The target was the addiction module toxin RelE from Alteromonadales. Its binding site was made largely of loops, together with a few strand residues and one helix position.

Target sequence: MTEKLKNKHVGTHFTVEHCDKAIDSFEDALVSVSPHKKKKTVTNAIIQLIDRLANGKRMSKENFPQEGNLPQGKGKFNAFKKIPVRAYCWLSTKHPNTYFISHYTYKDKQKLDKRDIDKVHANWNSKEK

Starting nanobody (VHH): QVQLQESGGGLVQPGGSLRLSCAASGFTSDGYFIGWFRQAPGKEREFVAASLWGLNTENYADSVKGRFTISTDNAKNTVYLQMNSLNSGDTAVYYCAALGRRNGIYTDPEAYAYWGQGTQVTVSS

Predicted complex (target, then binder):
Amino acid sequence: MTEKLKNKHVGTHFTVEHCDKAIDSFEDALVSVSPHKKKKTVTNAIIQLIDRLANGKRMSKENFPQEGNLPQGKGKFNAFKKIPVRAYCWLSTKHPNTYFISHYTYKDKQKLDKRDIDKVHANWNSKEK
Amino acid sequence: QVQLQESGGGLVQPGGSLRLSCAASGFTSDGYFIGWFRQAPGKEREFVAASLWGLNTENYADSVKGRFTISTDNAKNTVYLQMNSLNSGDTAVYYCAALGRRNGIYTDPEAYAYWGQGTQVTVSS
Repeated sequence: MTEKLKNKHVGTHFTVEHCDKAIDSFEDALVSVSPHKKKKTVTNAIIQLIDRLANGKRMSKENFPQEGNLPQGKGKFNAFKKIPVRAYCWLSTKHPNTYFISHYTYKDKQKLDKRDIDKVHANWNSKEK
Repeated sequence: QVQLQESGGGLVQPGGSLRLSCAASGFTSDGYFIGWFRQAPGKEREFVAASLWGLNTENYADSVKGRFTISTDNAKNTVYLQMNSLNSGDTAVYYCAALGRRNGIYTDPEAYAYWGQGTQVTVSS
């Protein structure tokens, strides 16, 4: 009965796939979640949000806003907002029907900063070039 | 059945602006791309902009970035394309189109299943 993030989630509309080290960054963000039993609750909530995205379910601008720019004018990336652990993701223009999750951060940190943008850009270059 | 109808085309001078509308009906599931494409005489239909309805995502072709803005009005089931700083290279028939489930790459017109009739935009002095 162990719930774990899968590298790849296939739904009716999209495949949601983690970039290299994205799952590691999730484990790092979970360090800030207390008490320990809440880590499982947060993990299940993220799995549910990934499933909603993969199945093309509507999301509010408060929960799934566009954030910063992707490289080379290829649009913007989104965040899952309102979970204790925030995720950054983008919709691929090269890989059909694919959202990539770049990385996770803990929600009570500052919002988008340069380090997050740089990570998204590095992962975007790895997947889209 | 998904139905799309464009409006708002016309004749405009260089540097001018137009707003195109795409009235959409018949969607039965969450999450549709509404894409704007254009076709100039003698050319292939090309991607202009897309909005992923319900998932707060929009993207633009390099040639229109900064000049064109896509937006939606959920109450009217309408997608808009605001076109500013128009130049002669923007002259084309503009189409809105809908991409359904698992239909490929949203910048590829071949991936779209549903198309409007088109509206002419002419930029000329």

Every structure and outcome described here was computed, and none was measured. Residues are numbered sequentially along each chain, not by an antibody scheme. All mutations were in the binder, and each variant was made from, and compared with, the best design so far.

## Variant 1: Asn59→Asp + Arg102→Lys

In CDR2, Asn59 grazed target Lys74, Gly75 and Lys76, while Arg102 in CDR3 rested against target Thr12 and His13. The pair was a large downgrade to predicted binding and was dropped. No reliable pose emerged, so the cause remained unclear, particularly as an acid might have been expected to suit the nearby lysines.

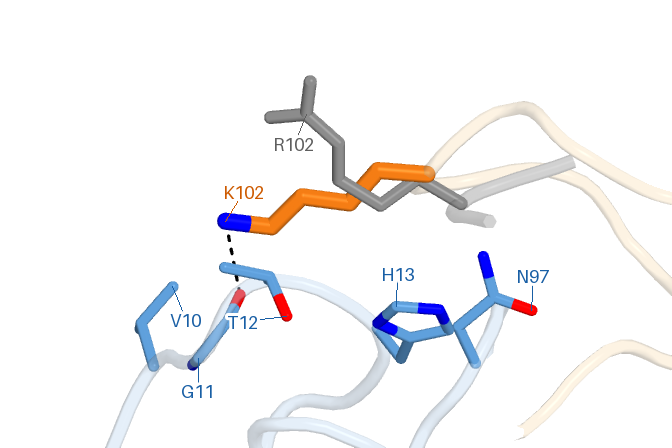
Arg102→Lys near target Thr12, His13 and Asn97, with the old side chain in gray, the new one in orange and target residues in blue. In every panel, a dashed line is a polar contact in that particular model; the text follows the consensus of the predictions, so the two can differ.

## Variant 2: Asp30→Gln + Gly104→Tyr + Tyr106→Asn

Asp30 in CDR1 formed a salt bridge with target Arg58. In CDR3, the Gly104 backbone hydrogen-bonded to target Asn97, and Tyr106 lay against target Leu91 and Thr93. Predicted binding fell sharply, and the variant was discarded. It could not be placed with confidence. Lost charge, added bulk and lost aromatic packing were all plausible causes.

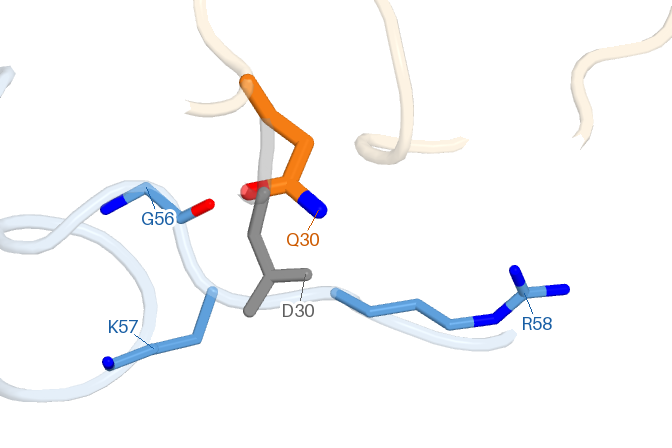
Asp30→Gln beside target Gly56, Lys57 and Arg58.

## Variant 3: Leu52→Val + Asn59→Arg

Leu52 in CDR2 contacted target Phe14 and Tyr99, and Asn59 only skimmed the target's Lys74–Lys76 loop. The result was probably a better binder, and it became the best design so far.

Val52 kept the Phe14 contact. Arg59 lay against target Gly75 and hydrogen-bonded to the backbone of target Lys74 and Leu91. Binder Asn56 and Glu58 gained bonds to target Gln66, while Asn56 and Thr57 lost others. Arginine's reach toward backbone carbonyls may have helped, although neither mutation was tested alone.

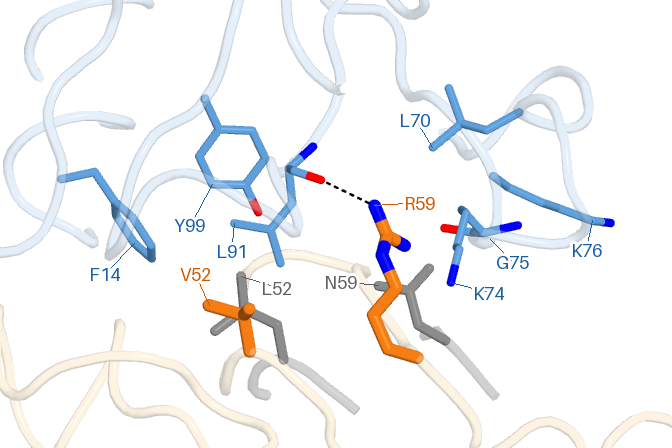
Asn59→Arg and Leu52→Val among target Phe14, Lys74, Gly75, Lys76, Leu91 and Tyr99.

## Variant 4: Tyr32→Arg + Arg102→Lys + Thr107→Leu

Tyr32 in CDR1 brushed target His13. Arg102 contacted target Thr12 and His13 and hydrogen-bonded to target Thr15, whereas Thr107 in CDR3 had no stable partner. The set was a predicted upgrade to binding, and all three mutations were kept.

Arg32 made no lasting contact, and Lys102 and Leu107 only grazed target Asn97 and Thr93, respectively. Binder Tyr106 gained a hydrogen bond to Thr93, but the contacts explained little else. That Lys102 was tolerated here cast suspicion on Asp59 in variant 1.

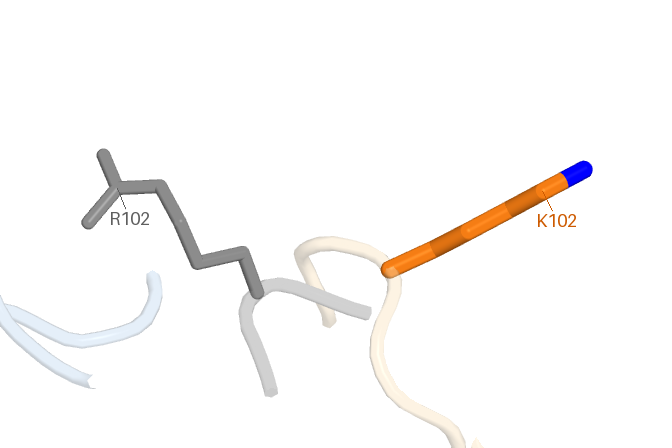
Arg102→Lys, with the old binder overlaid on the new pose and no target residue near enough to draw.

## Variant 5: Val52→Leu + Arg59→Pro

Val52 touched target Phe14, and Arg59 hydrogen-bonded to the backbone of target Lys74, Lys76 and Leu91. Computed binding was far down, and both mutations were rejected.

Leu52 contacted Phe14 and Leu91, while Pro59 merely leaned on Leu91. The salt bridge from binder Asp30 to target Arg58 vanished, although binder Asp62 gained one with Lys74. Since the starting design had accommodated Leu52, the likelier culprit was proline, which cannot donate hydrogen bonds.

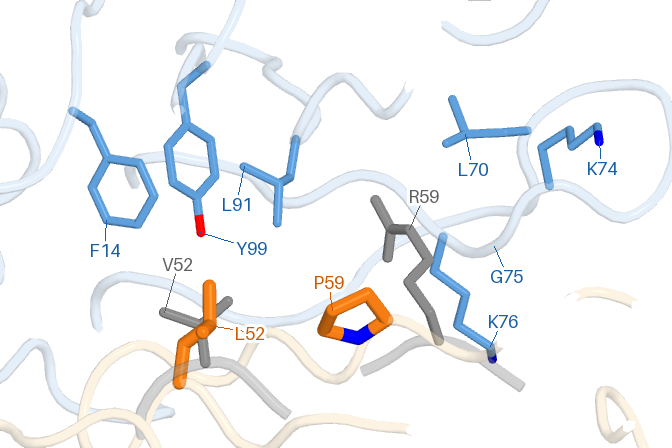
Arg59→Pro and Val52→Leu near target Phe14, Lys74, Lys76 and Leu91.

## Variant 6: Leu55→Trp

Leu55 in CDR2 nestled among target Phe14, Leu53, Gly56 and Met59. The variant was probably a much worse binder and was set aside. No dependable pose was found, suggesting that this largely hydrophobic pocket fitted leucine but had no room for an indole ring.

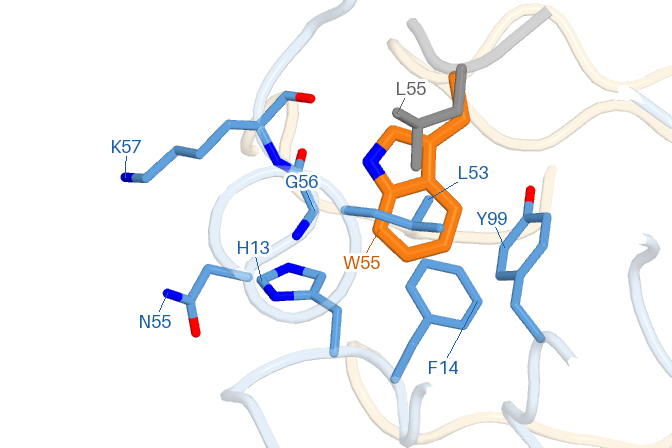
Leu55→Trp overlaid on the earlier design's pose, near target Phe14, Leu53 and Gly56.

## Variant 7: Phe33→Leu

Phe33 in CDR1 packed against target Phe14 and Leu91. The mutation was an upgrade to modelled binding and was carried forward.

Leu33 made only slight contact with Leu91, and binder Asn56 gained a hydrogen bond to target Gln66. The smaller side chain may have let CDR2 settle more favorably, but its own contacts did not explain the gain.

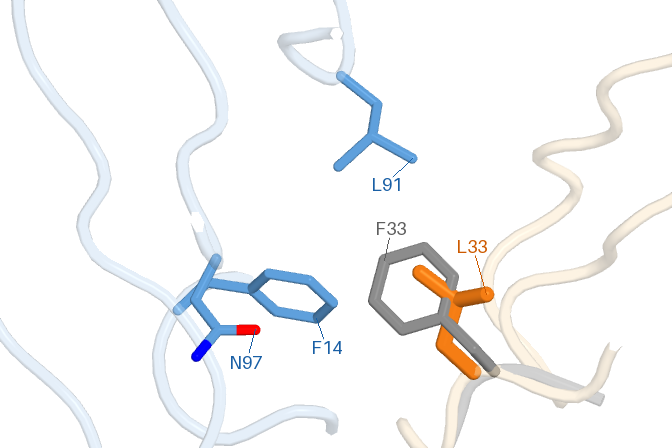
Phe33→Leu near target Phe14, Leu91 and Asn97.

## Variant 8: Val52→Ser + Ile105→Leu

Val52 rested on target Phe14, and Ile105 in CDR3 on target Pro96. Predicted binding dropped steeply, and the pair was not retained.

Leu105 still met Pro96, but Ser52 left Phe14 and only brushed target Tyr99. Binder Asn56 lost its hold on target Gln66, despite new CDR2 bonds elsewhere. A small polar residue may have been a poor partner for the Phe14 ring, though Leu105 could have contributed.

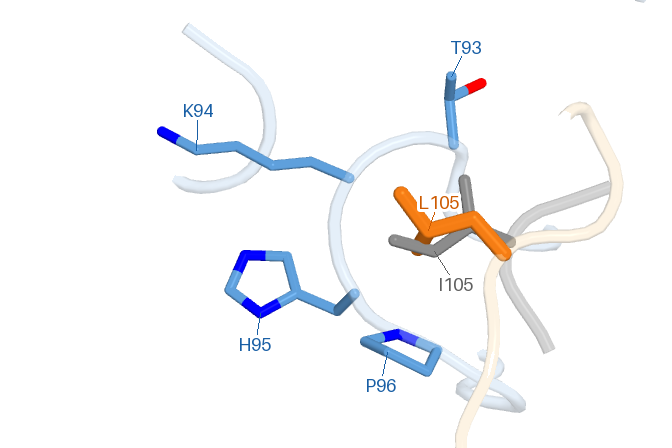
Ile105→Leu beside target Thr93, Lys94, His95 and Pro96.

## Variant 9: Gly54→Ile + Asn56→Gln + Thr57→Gln

In CDR2, Gly54 shared a backbone-to-backbone hydrogen bond with target Met59. Asn56 bonded to target Phe64, Gln66 and Asn78, and Thr57 touched target Leu91 and bonded to target Tyr99. The variant was probably a far weaker binder and was abandoned. It had no credible pose, perhaps because three larger side chains overcrowded a closely fitted loop.

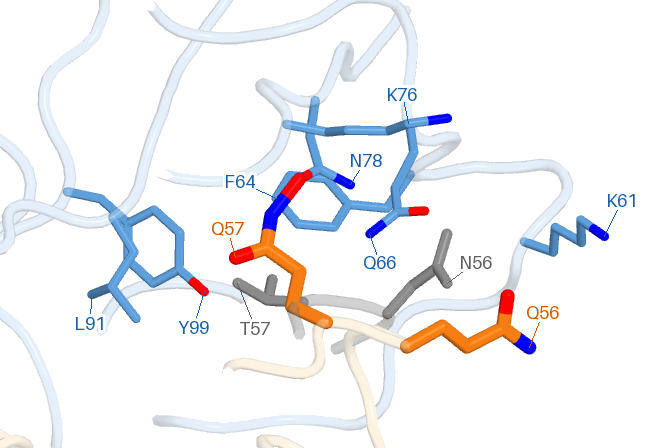
Asn56→Gln and Thr57→Gln among target Lys61, Phe64, Gln66, Asn78, Leu91 and Tyr99.

## Variant 10: Asn103→Thr

Asn103 in CDR3 lightly touched target Pro96 and Asn97. The mutation was about neutral for predicted binding, and Asn103 stayed. Threonine made the same faint contacts, consistent with a peripheral position that accepted either small polar residue.

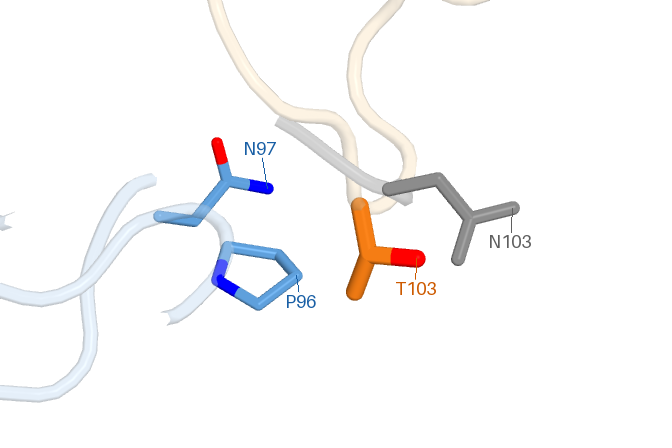
Asn103→Thr beside target Pro96 and Asn97.

## Variant 11: Val52→Trp + Gly54→Tyr + Arg101→Asn

Val52 contacted target Phe14, Gly54 bonded to the target Met59 backbone, and the backbone of Arg101 in CDR3 bonded to target Asn97. Computed binding was sharply down, and the set was discarded.

Trp52 reached Phe14 and target Leu91, while Asn101 had no stable contact. Tyr54 kept the Met59 bond and pressed on target Arg58, and binder Asp30 lost its links to Arg58 and target His13. The new rings may have displaced CDR1.

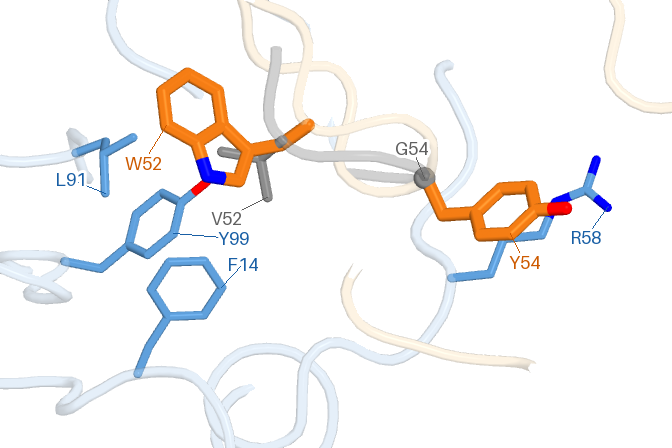
Gly54→Tyr and Val52→Trp near target Phe14, Arg58, Leu91 and Tyr99.

## Variant 12: Asp30→Tyr

Asp30 formed a salt bridge with target Arg58, and its backbone bonded to target His13. The variant was probably a worse binder and was dropped.

Tyr30 preserved the His13 bond and still lay against Arg58, but could not pair with its charge. Binder Asn56 and Ile105 also lost packing on target Gln66 and Pro96, respectively. This single mutation suggested that the negative charge mattered beyond simple contact.

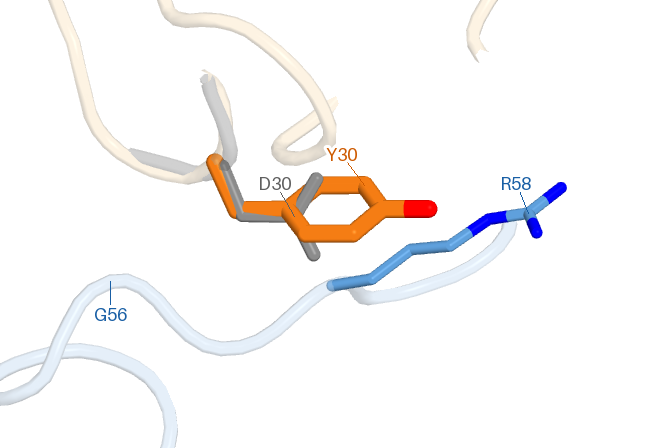
Asp30→Tyr beside target Gly56 and Arg58.

## Variant 13: Leu99→Asp + Ile105→Leu

In CDR3, Leu99 skimmed target Asn97, and Ile105 sat on target Pro96. The pair was a major downgrade to predicted binding and was rejected.

Asp99 had no lasting partner, whereas Leu105 spread over target Lys94, His95 and Pro96. These contacts did not account for the decline. A charge at position 99 may have unsettled CDR3, but Leu105, also present in variant 8, could not be cleared.

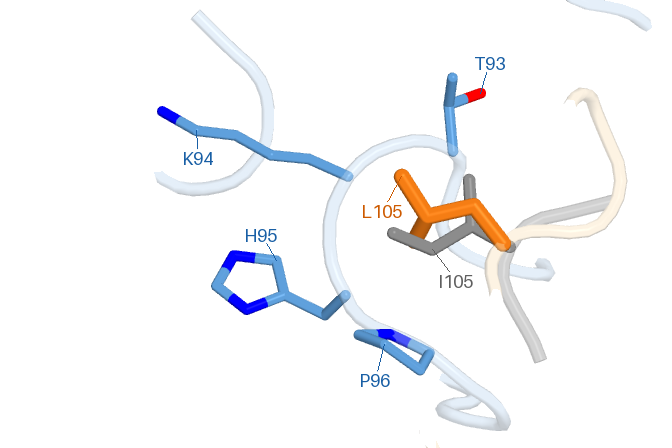
Ile105→Leu alongside target Lys94, His95 and Pro96.

## Variant 14: Val52→Ser + Asn56→Thr + Lys102→Ser

Val52 touched target Phe14, Asn56 bonded to target Phe64, Gln66 and Asn78, and Lys102 grazed target Asn97. Modelled binding fell heavily, and none of the mutations was kept.

Ser52 lost steady contact, while Ser102 still grazed Asn97. Thr56 lay against target Met59, Ser60, Lys61 and Phe64 but retained only the backbone bond to Asn78. Binder Asp30 also parted from target Arg58 and His13. Weakened CDR2 anchoring may have shifted the whole binder.

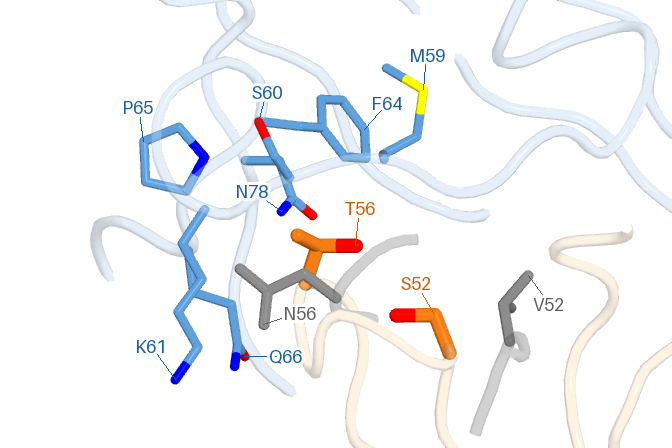
Asn56→Thr and Val52→Ser, with target Met59, Lys61, Phe64, Gln66 and Asn78.

## Variant 15: Gly54→Leu + Leu55→Lys + Gly104→Ala

Gly54 bonded to the target Met59 backbone, Leu55 sat among target Leu53, Gly56, Met59 and Phe64, and Gly104 brushed target Pro96 and Asn97. The variant was probably a much poorer binder and was not adopted. No trustworthy pose was obtained. Burying a lysine in the hydrophobic pocket was a plausible cause, as was replacing either glycine.

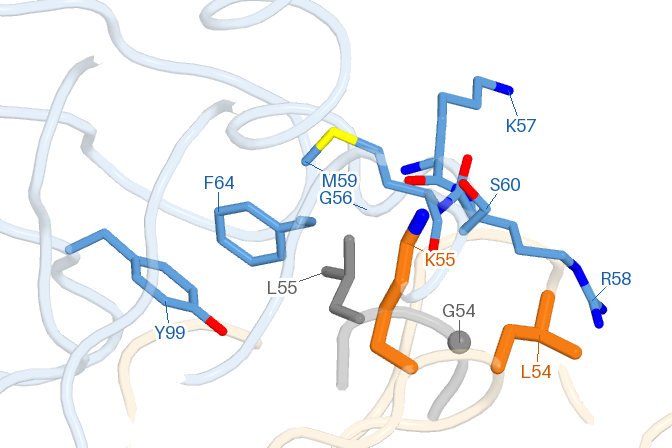
Leu55→Lys and Gly54→Leu overlaid on the earlier design's pose, near target Gly56, Arg58, Met59 and Phe64.

## The final design

Variant 7 was best overall, carrying Tyr32→Arg + Phe33→Leu + Leu52→Val + Asn59→Arg + Arg102→Lys + Thr107→Leu. Its interface was modelled with confidence, and its predicted binding was far better than that of the starting design.

Final sequence: QVQLQESGGGLVQPGGSLRLSCAASGFTSDGRLIGWFRQAPGKEREFVAASVWGLNTERYADSVKGRFTISTDNAKNTVYLQMNSLNSGDTAVYYCAALGRKNGIYLDPEAYAYWGQGTQVTVSS

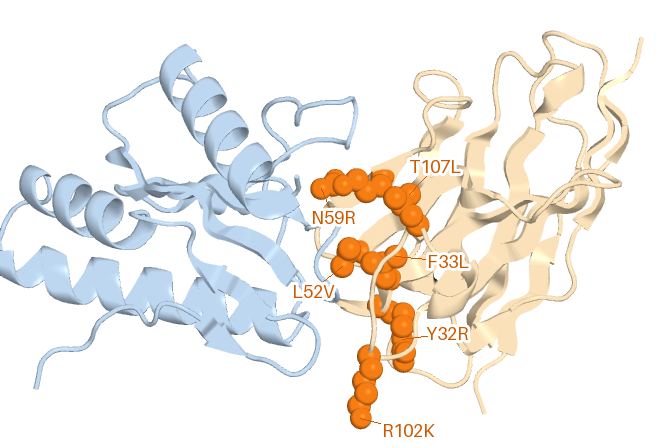
The final complex, with the target in pale blue, the binder in pale orange and side chains that differ from the start as orange spheres.

## What the predictions favored

The predictions favored an interface centered on CDR2. They supported a medium-sized aliphatic residue at binder position 52 against target Phe14, glycine at 54 beside target Met59, and leucine at 55 in the pocket lined by target Leu53, Met59 and Phe64. Asn56 and Thr57 supplied compact hydrogen-bonding groups, and Arg59 reached the target backbone at Lys74, Lys76 and Leu91.

Elsewhere, they favored an acid at binder position 30 facing target Arg58, and leucine over phenylalanine at 33. Binder Ile105 and Tyr106 covered target Pro96, Leu91 and Thr93.

Single mutations argued against tryptophan at 55 and tyrosine at 30. Evidence from combined mutations, which was less certain, argued against serine or tryptophan at 52, bulk at 54, lysine at 55, replacing Asn56, aspartate or proline at 59, aspartate at 99 and leucine at 105.